Interviewer: How does a nanobody grip a site where greasy and aromatic side chains sit beside acidic ones, spread over helix, strand and loop? That is the problem posed by this DUF4426 domain-containing protein from Gammaproteobacteria.

The target sequence is MSKFFLVNLIASIMLFSLPSQAEQKAQLGNYEVHYVAFNSTFIPAEVAKIYGLQRSRYNGLINITVLDSKSANKTPVAVNISGTARNLIGNQKNLEFKEIREGESIYYIAELRHSNEETFRFKLTIDDGKSQQLLEFQQKFYVD

The starting nanobody is EVQLVESGGGLVQAGGSLRLSCVASGIDLSRLLLAWYRQPPGNERDWVATIFLRYSSYADSVKGRFTVSRDNAKNTLYLQMNSLEPEDTATYYCWDLQYNIWGQGTLVTVSS

Modelled complex:
Amino acid sequence: MSKFFLVNLIASIMLFSLPSQAEQKAQLGNYEVHYVAFNSTFIPAEVAKIYGLQRSRYNGLINITVLDSKSANKTPVAVNISGTARNLIGNQKNLEFKEIREGESIYYIAELRHSNEETFRFKLTIDDGKSQQLLEFQQKFYVD
Amino acid sequence: EVQLVESGGGLVQAGGSLRLSCVASGIDLSRLLLAWYRQPPGNERDWVATIFLRYSSYADSVKGRFTVSRDNAKNTLYLQMNSLEPEDTATYYCWDLQYNIWGQGTLVTVSS
């Protein structure tokens, strides 16, 4: 029951967010940056262990993927990512991004402890060694 | 317009096989996390299989019988279902975590 209601709630949020697909993708300078925040419980336990990620109802994950929008195939780009998550009452947490390479793809995953229905505003700096780009987005997390 | 469309469901005898497809349009299927869920008649939606990056994982009830895979060139997620049992009867849904979108489902009925 709880899994089904959680999935339905996510689907309802998805319907509300469909016209704003750009909120999970941003053009920043020469880069197309894909971002998503989600609960670590979506990752199978054995796979979370492989990547050294803590799977918990209280642990969220943020994934960032950076693509060169000027290349024909939107080639993945290795970058340095740093930044913070700030909740609505002003508490701020620093994020530690782990680089994960899968074939030619490059992922940046950070962990974030959260409470039920806690909303964070993310401010991330994406640095390619020549310039810096700022990525901001907001995400509400659930414990279920 | 972003959507996922499942197909390949149908009526099959116990012990048979089916291959489900989930085709994305309006987006590229993400490589981060893709999943199959199923909803048996009168029951809640249950997890079936997940691809996270290069790793696949399965619910205990389907391990060894089902295989999840993807074909990026066709923008398609697959579920190969072998040795089907009546308990596998359900509507099957694909899910893309990046965009938090679901397909409309494809019905699989396994007769004894």

Designer: It has to cover the nonpolar surface while accommodating the charges. At the start, CDR2 lies against the target's Val47, Ile50 and Tyr51 and reaches Glu102, while CDR1 and CDR3 share Phe38 and Phe42. Numbering is sequential along each chain, with no antibody scheme. All structures and binding effects here are model predictions, and experiments might show otherwise.

Interviewer: What does R31K do in CDR1?

Designer: The mutant scores above the starting design and becomes the baseline. Arginine and lysine both only graze the target's Ser105 and Tyr107, and the charge is kept. The pose shifts, but the contacts don't explain the gain.

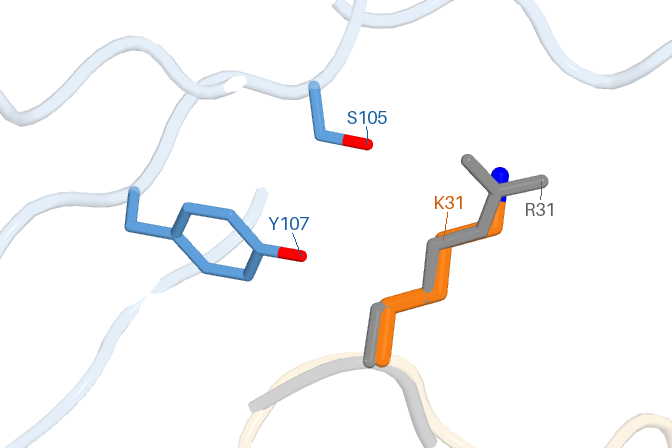
R31K beside target Ser105 and Tyr107, with the old side chain gray, the new one orange and target residues blue. The close-ups each come from a single predicted structure, whose polar contacts are dashed; only those that persist from model to model count as bonds in the text.

Interviewer: And L33I, in the same loop?

Designer: It is predicted to bind far worse. Leucine rests against the target's Phe42, which isoleucine hardly reaches, perhaps because it branches closer to the backbone. New backbone hydrogen bonds from binder residues 31 and 32 to target Tyr107 don't compensate, so Leu33 stays.

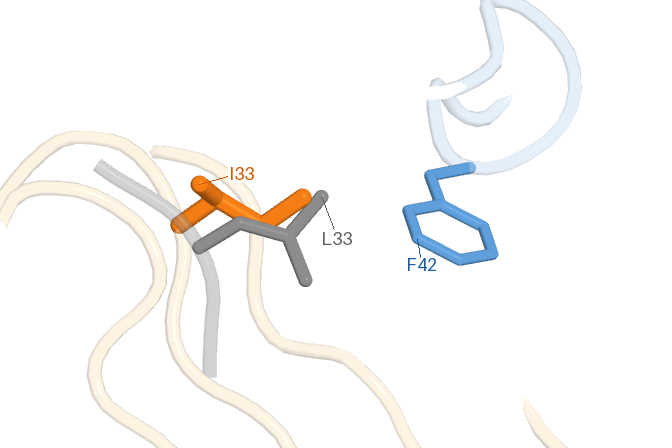
L33I with target Phe42.

Interviewer: What about T50Q in CDR2?

Designer: That scores level with the baseline, which keeps threonine. Thr50 only brushes the target's Phe42, while glutamine hydrogen-bonds to its backbone. The pose shifts, with binder Leu53 gaining target Ile100 and binder Ser57 leaving Pro44, so gains and losses may cancel.

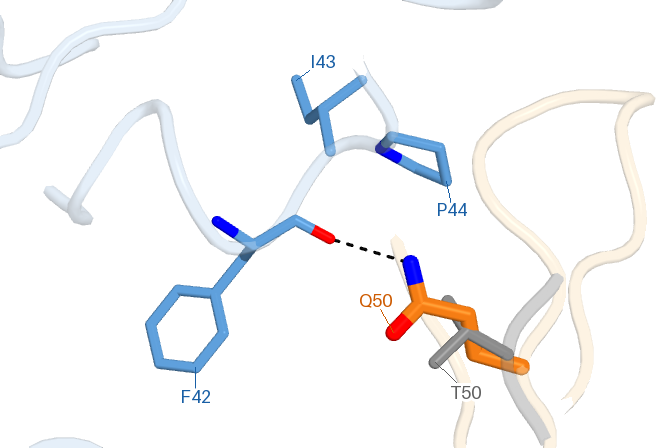
T50Q with target Phe42, Ile43 and Pro44, the old binder laid onto the new pose.

Interviewer: How does L53I fare?

Designer: It is predicted to bind better, and joins R31K in the baseline. This CDR2 isoleucine keeps leucine's contacts with target Tyr51, Glu102 and Tyr107 and adds Ile100, suggesting that its shape fits this largely nonpolar patch more fully. Elsewhere, binder Trp47 gains Pro44, Phe52 gains the target's Leu53, and the Lys31 backbone hydrogen-bonds to Tyr107.

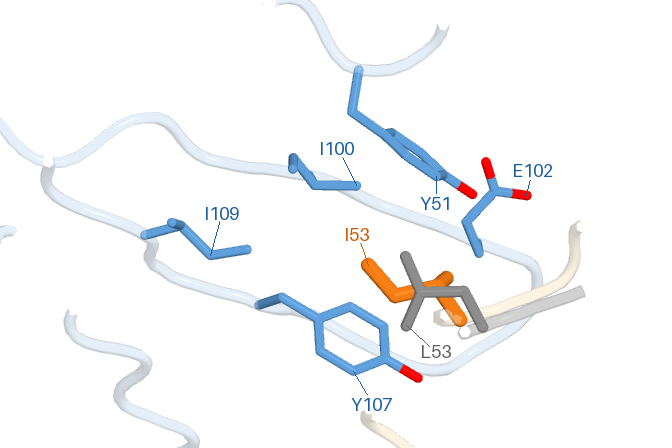
L53I among target Tyr51, Ile100, Glu102, Tyr107 and Ile109.

Interviewer: Moving to CDR3, what happens with Y99N?

Designer: The mutant falls far below the baseline. Tyrosine only skims target Gln21, Ala22 and His34, and asparagine skims Ala22 and Glu23. But binder Leu97 loses Val36, and Gln98 loses its hydrogen bond to the target's Tyr35 backbone, so the ring may be steadying its neighbours.

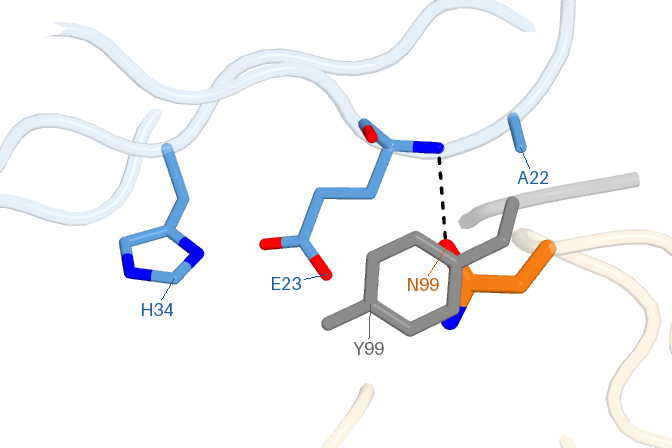
Y99N near target Ala22, Glu23 and His34.

Interviewer: And L97F, two residues back?

Designer: Predicted binding is much worse. Leucine spans target Val36, Phe38 and Phe42, whereas phenylalanine keeps only Phe38. The pose shifts, and binder Leu32, Phe52 and Ser57 each lose an interaction. The rigid ring probably fits poorly where a branched chain nestles.

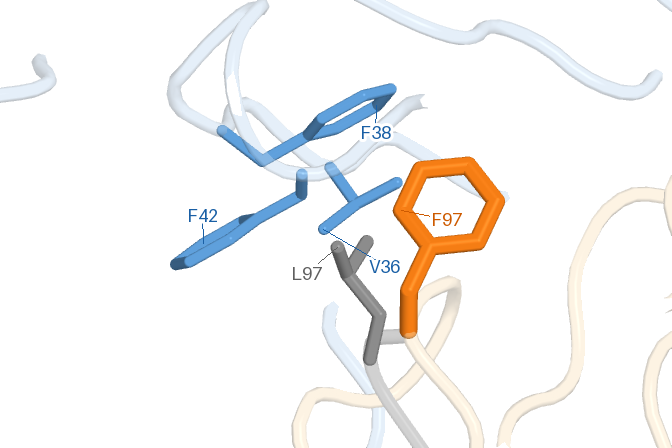
L97F with target Val36, Phe38 and Phe42.

Interviewer: What comes of S57A in CDR2?

Designer: It scores above the baseline and is carried forward. Alanine keeps serine's packing against target Pro44 and Glu46 but gives up the hydrogen bond to Glu46. That bond may be worth little, since both partners must shed water to form it.

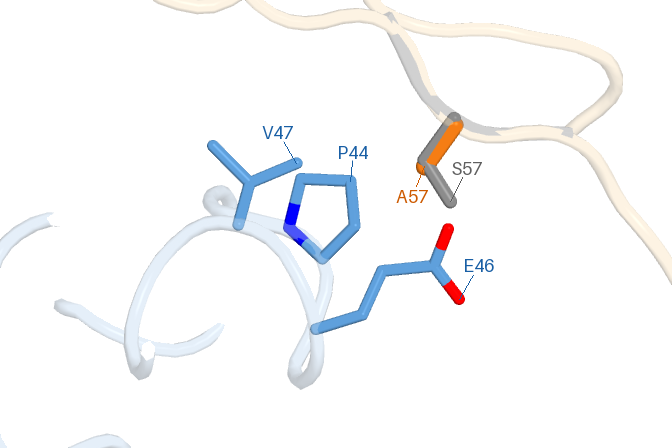
S57A beside target Pro44, Glu46 and Val47.

Interviewer: How about Y99F?

Designer: This mutant scores far below the new baseline. Tyrosine has only glancing contact with target Gln21 and His34, yet without its hydroxyl the nanobody cannot be placed reliably. A ring alone appears insufficient, though the contacts don't show why.

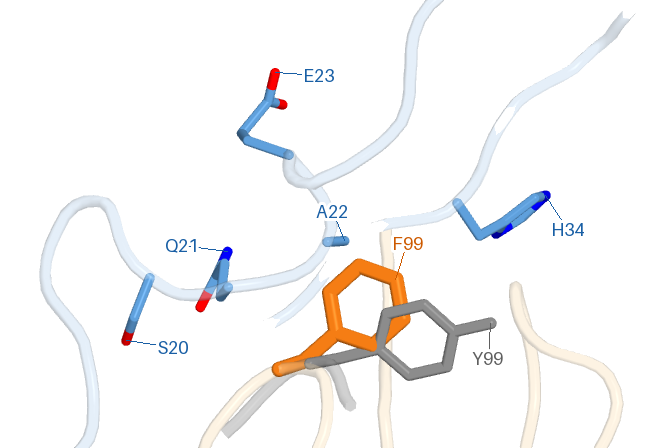
Y99F laid onto the earlier design's pose, near target Ser20, Gln21, Ala22, Glu23 and His34.

Interviewer: Back in CDR1, what does K31L do?

Designer: Predicted binding is about unchanged, and lysine stays. The backbone hydrogen bond to target Tyr107 fades to a light touch, and binder Trp47 and Leu97 lose Pro44 and Val36. Binder Asp28 gains a salt bridge to target Lys74, though it also nears the like-charged Glu32. Position 31 seems not to need a positive charge.

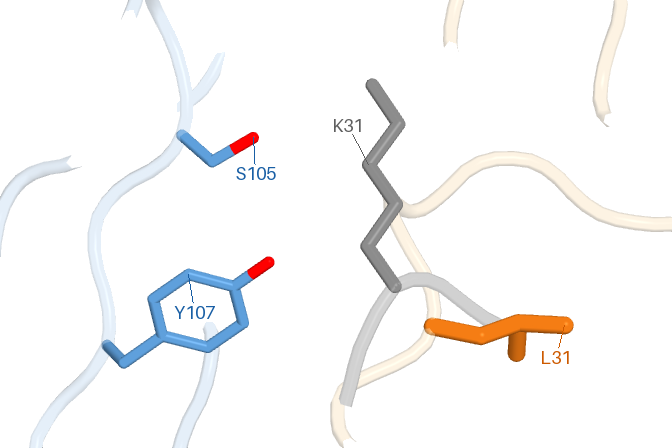
K31L beside target Ser105 and Tyr107.

Interviewer: What about F52L in CDR2?

Designer: It is predicted to bind much worse. Phenylalanine sits among the target's Ile43, Val47, Tyr51 and Leu53. With leucine, the nanobody adopts a different pose and this residue meets Glu102 instead. A smaller side chain probably cannot fill that hydrophobic cluster.

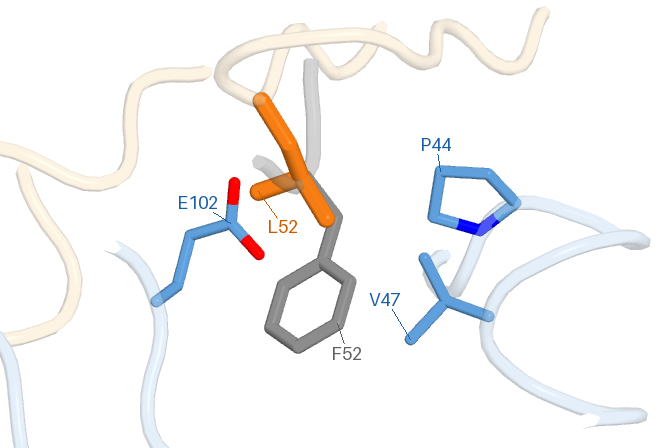
F52L with target Pro44, Val47 and Glu102, the old binder laid onto the new pose.

Interviewer: And Q98T in CDR3?

Designer: That lands far below the baseline. Glutamine hydrogen-bonds to the target's Tyr35 backbone and leans on Val36. Threonine bonds to Ser105 and Tyr107 instead, in another pose altogether. It is plausibly too short to reach the original strand.

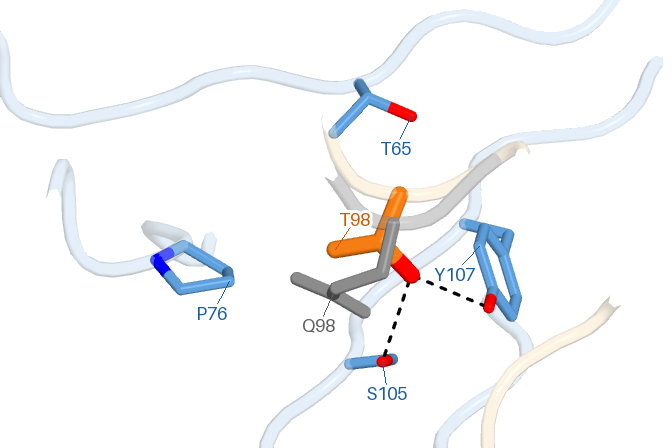
Q98T with target Thr65, Pro76, Ser105 and Tyr107, the old binder laid onto the new pose.

Interviewer: Where does W95F, also in CDR3, come out?

Designer: It scores about even, so the baseline keeps tryptophan. Both rings lie against the target's Phe42, although binder Leu97 loses Val36 in the mutant. The smaller aromatic seems enough here.

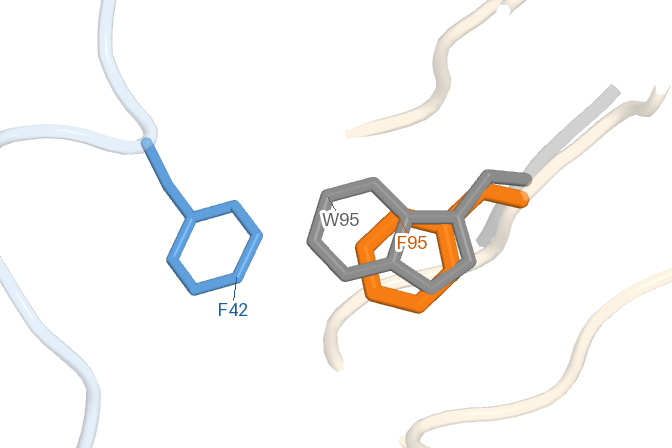
W95F with target Phe42.

Interviewer: What is the effect of R54Y in CDR2?

Designer: Predicted binding is far worse. Arginine lies along the target's Glu102 and forms a salt bridge with it, while the tyrosine mutant has no dependable docked position. Losing the charge pair is a likely cause, though the ring's shape could contribute.

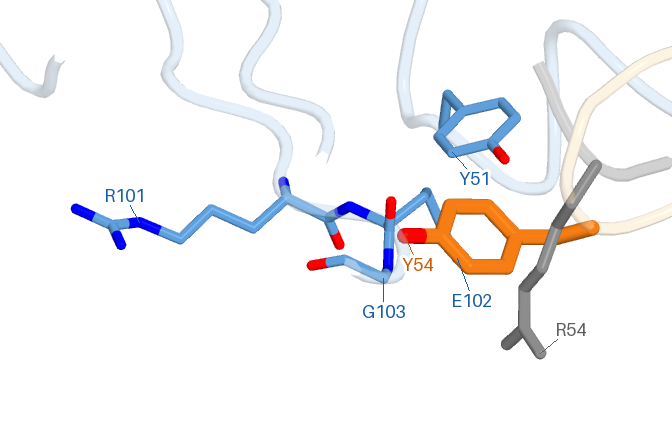
R54Y laid onto the earlier design's pose, near target Tyr51, Arg101, Glu102 and Gly103.

Interviewer: And A57L?

Designer: The mutant scores far below the baseline. Alanine tucks against target Pro44 and Glu46, but leucine only grazes Glu46, Val47 and Ile50. The pose shifts, and although binder Tyr99 gains His34, Leu33, Thr50 and Phe52 each lose a contact. Given serine and alanine's results, I infer there is room only for something small.

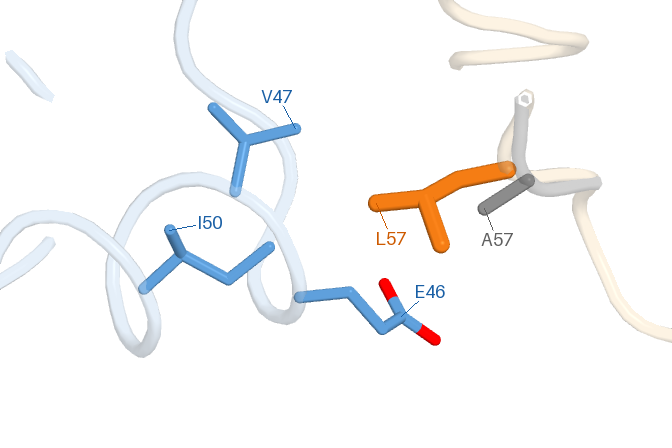
A57L with target Glu46, Val47 and Ile50, the old binder laid onto the new pose.

Interviewer: What does Y99W give?

Designer: It is predicted to bind about as well as the baseline, and tyrosine stays. Tryptophan settles against target Lys25 and His34, where tyrosine only brushes Gln21 and His34. Both pair a ring with a hydrogen-bond donor, which may be what phenylalanine and asparagine each only half supply.

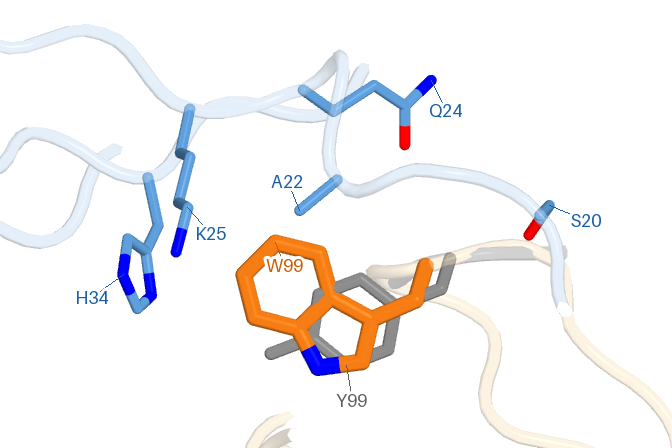
Y99W near target Ser20, Ala22, Gln24, Lys25 and His34.

Interviewer: How does F52K fare?

Designer: It scores far below the baseline. Phenylalanine's contacts with target Ile43, Val47, Tyr51 and Leu53 give way to a complex too uncertain to interpret. Lysine lacks the ring, as leucine does, and burying its charge would probably be costly too.

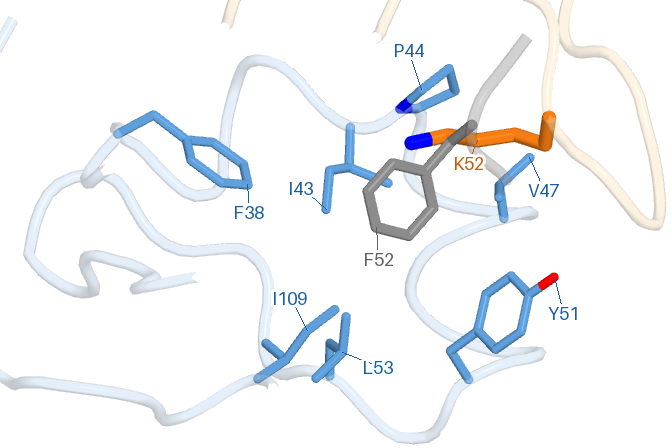
F52K laid onto the earlier design's pose, with target Phe38, Ile43, Pro44, Val47, Tyr51, Leu53 and Ile109.

Interviewer: And Y99R?

Designer: It is predicted to bind far worse. Arginine skims target Gln21 and Val36 in place of Gln21 and His34, and the pose shifts. As with asparagine, binder Leu97 loses Val36 and Gln98 loses its bond to Tyr35. Hydrogen-bond donors without an aromatic ring seem not to suffice.

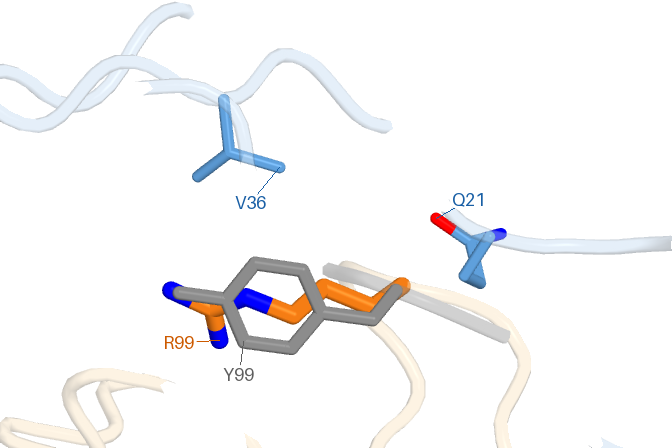
Y99R with target Gln21 and Val36, the old binder laid onto the new pose.

Interviewer: Which design is best overall?

Designer: The one carrying the substitutions R31K, L53I and S57A. It scores far above the start, and its interface is predicted with confidence.

Its sequence is EVQLVESGGGLVQAGGSLRLSCVASGIDLSKLLLAWYRQPPGNERDWVATIFIRYSAYADSVKGRFTVSRDNAKNTLYLQMNSLEPEDTATYYCWDLQYNIWGQGTLVTVSS

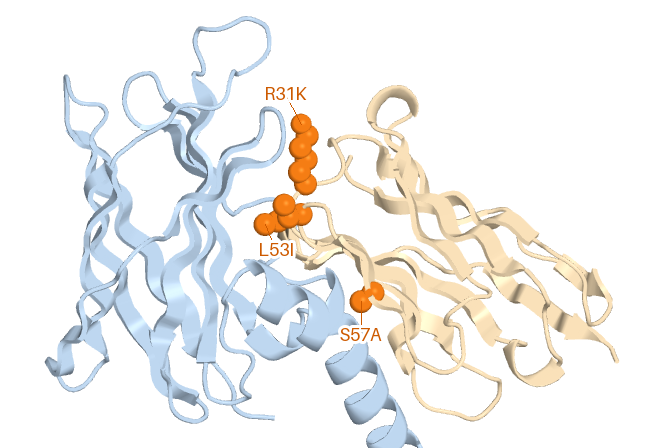
The final complex, with the target pale blue, the binder pale orange and side chains that differ from the start as orange spheres.

Interviewer: So what does this target want from a binder?

Designer: The predictions favor a closely fitted hydrophobic core. In CDR2, that means Phe52 in the target's cluster of Ile43, Val47, Tyr51 and Leu53, isoleucine at 53 reaching Ile100, and a small alanine at 57 beside Pro44. Around the target's Phe42, they favor leucines at binder positions 33 and 97 and an aromatic ring at 95. Binder Leu32 and Tyr55 also contact the core, but neither is varied.

Two polar anchors are favored: binder Arg54 paired with Glu102, and Gln98 reaching the Tyr35 backbone. Position 99 does best with tyrosine or tryptophan, despite tyrosine's sparse contacts. Position 31 takes lysine or leucine in preference to arginine, and 50 accepts threonine or glutamine.

The predictions argue against bulk at 57, a ring at 97, early branching at 33, and losing the ring at 52 or either anchor. An extra hydrogen bond is not enough to expect better binding here, where side-chain shape often seems to matter more.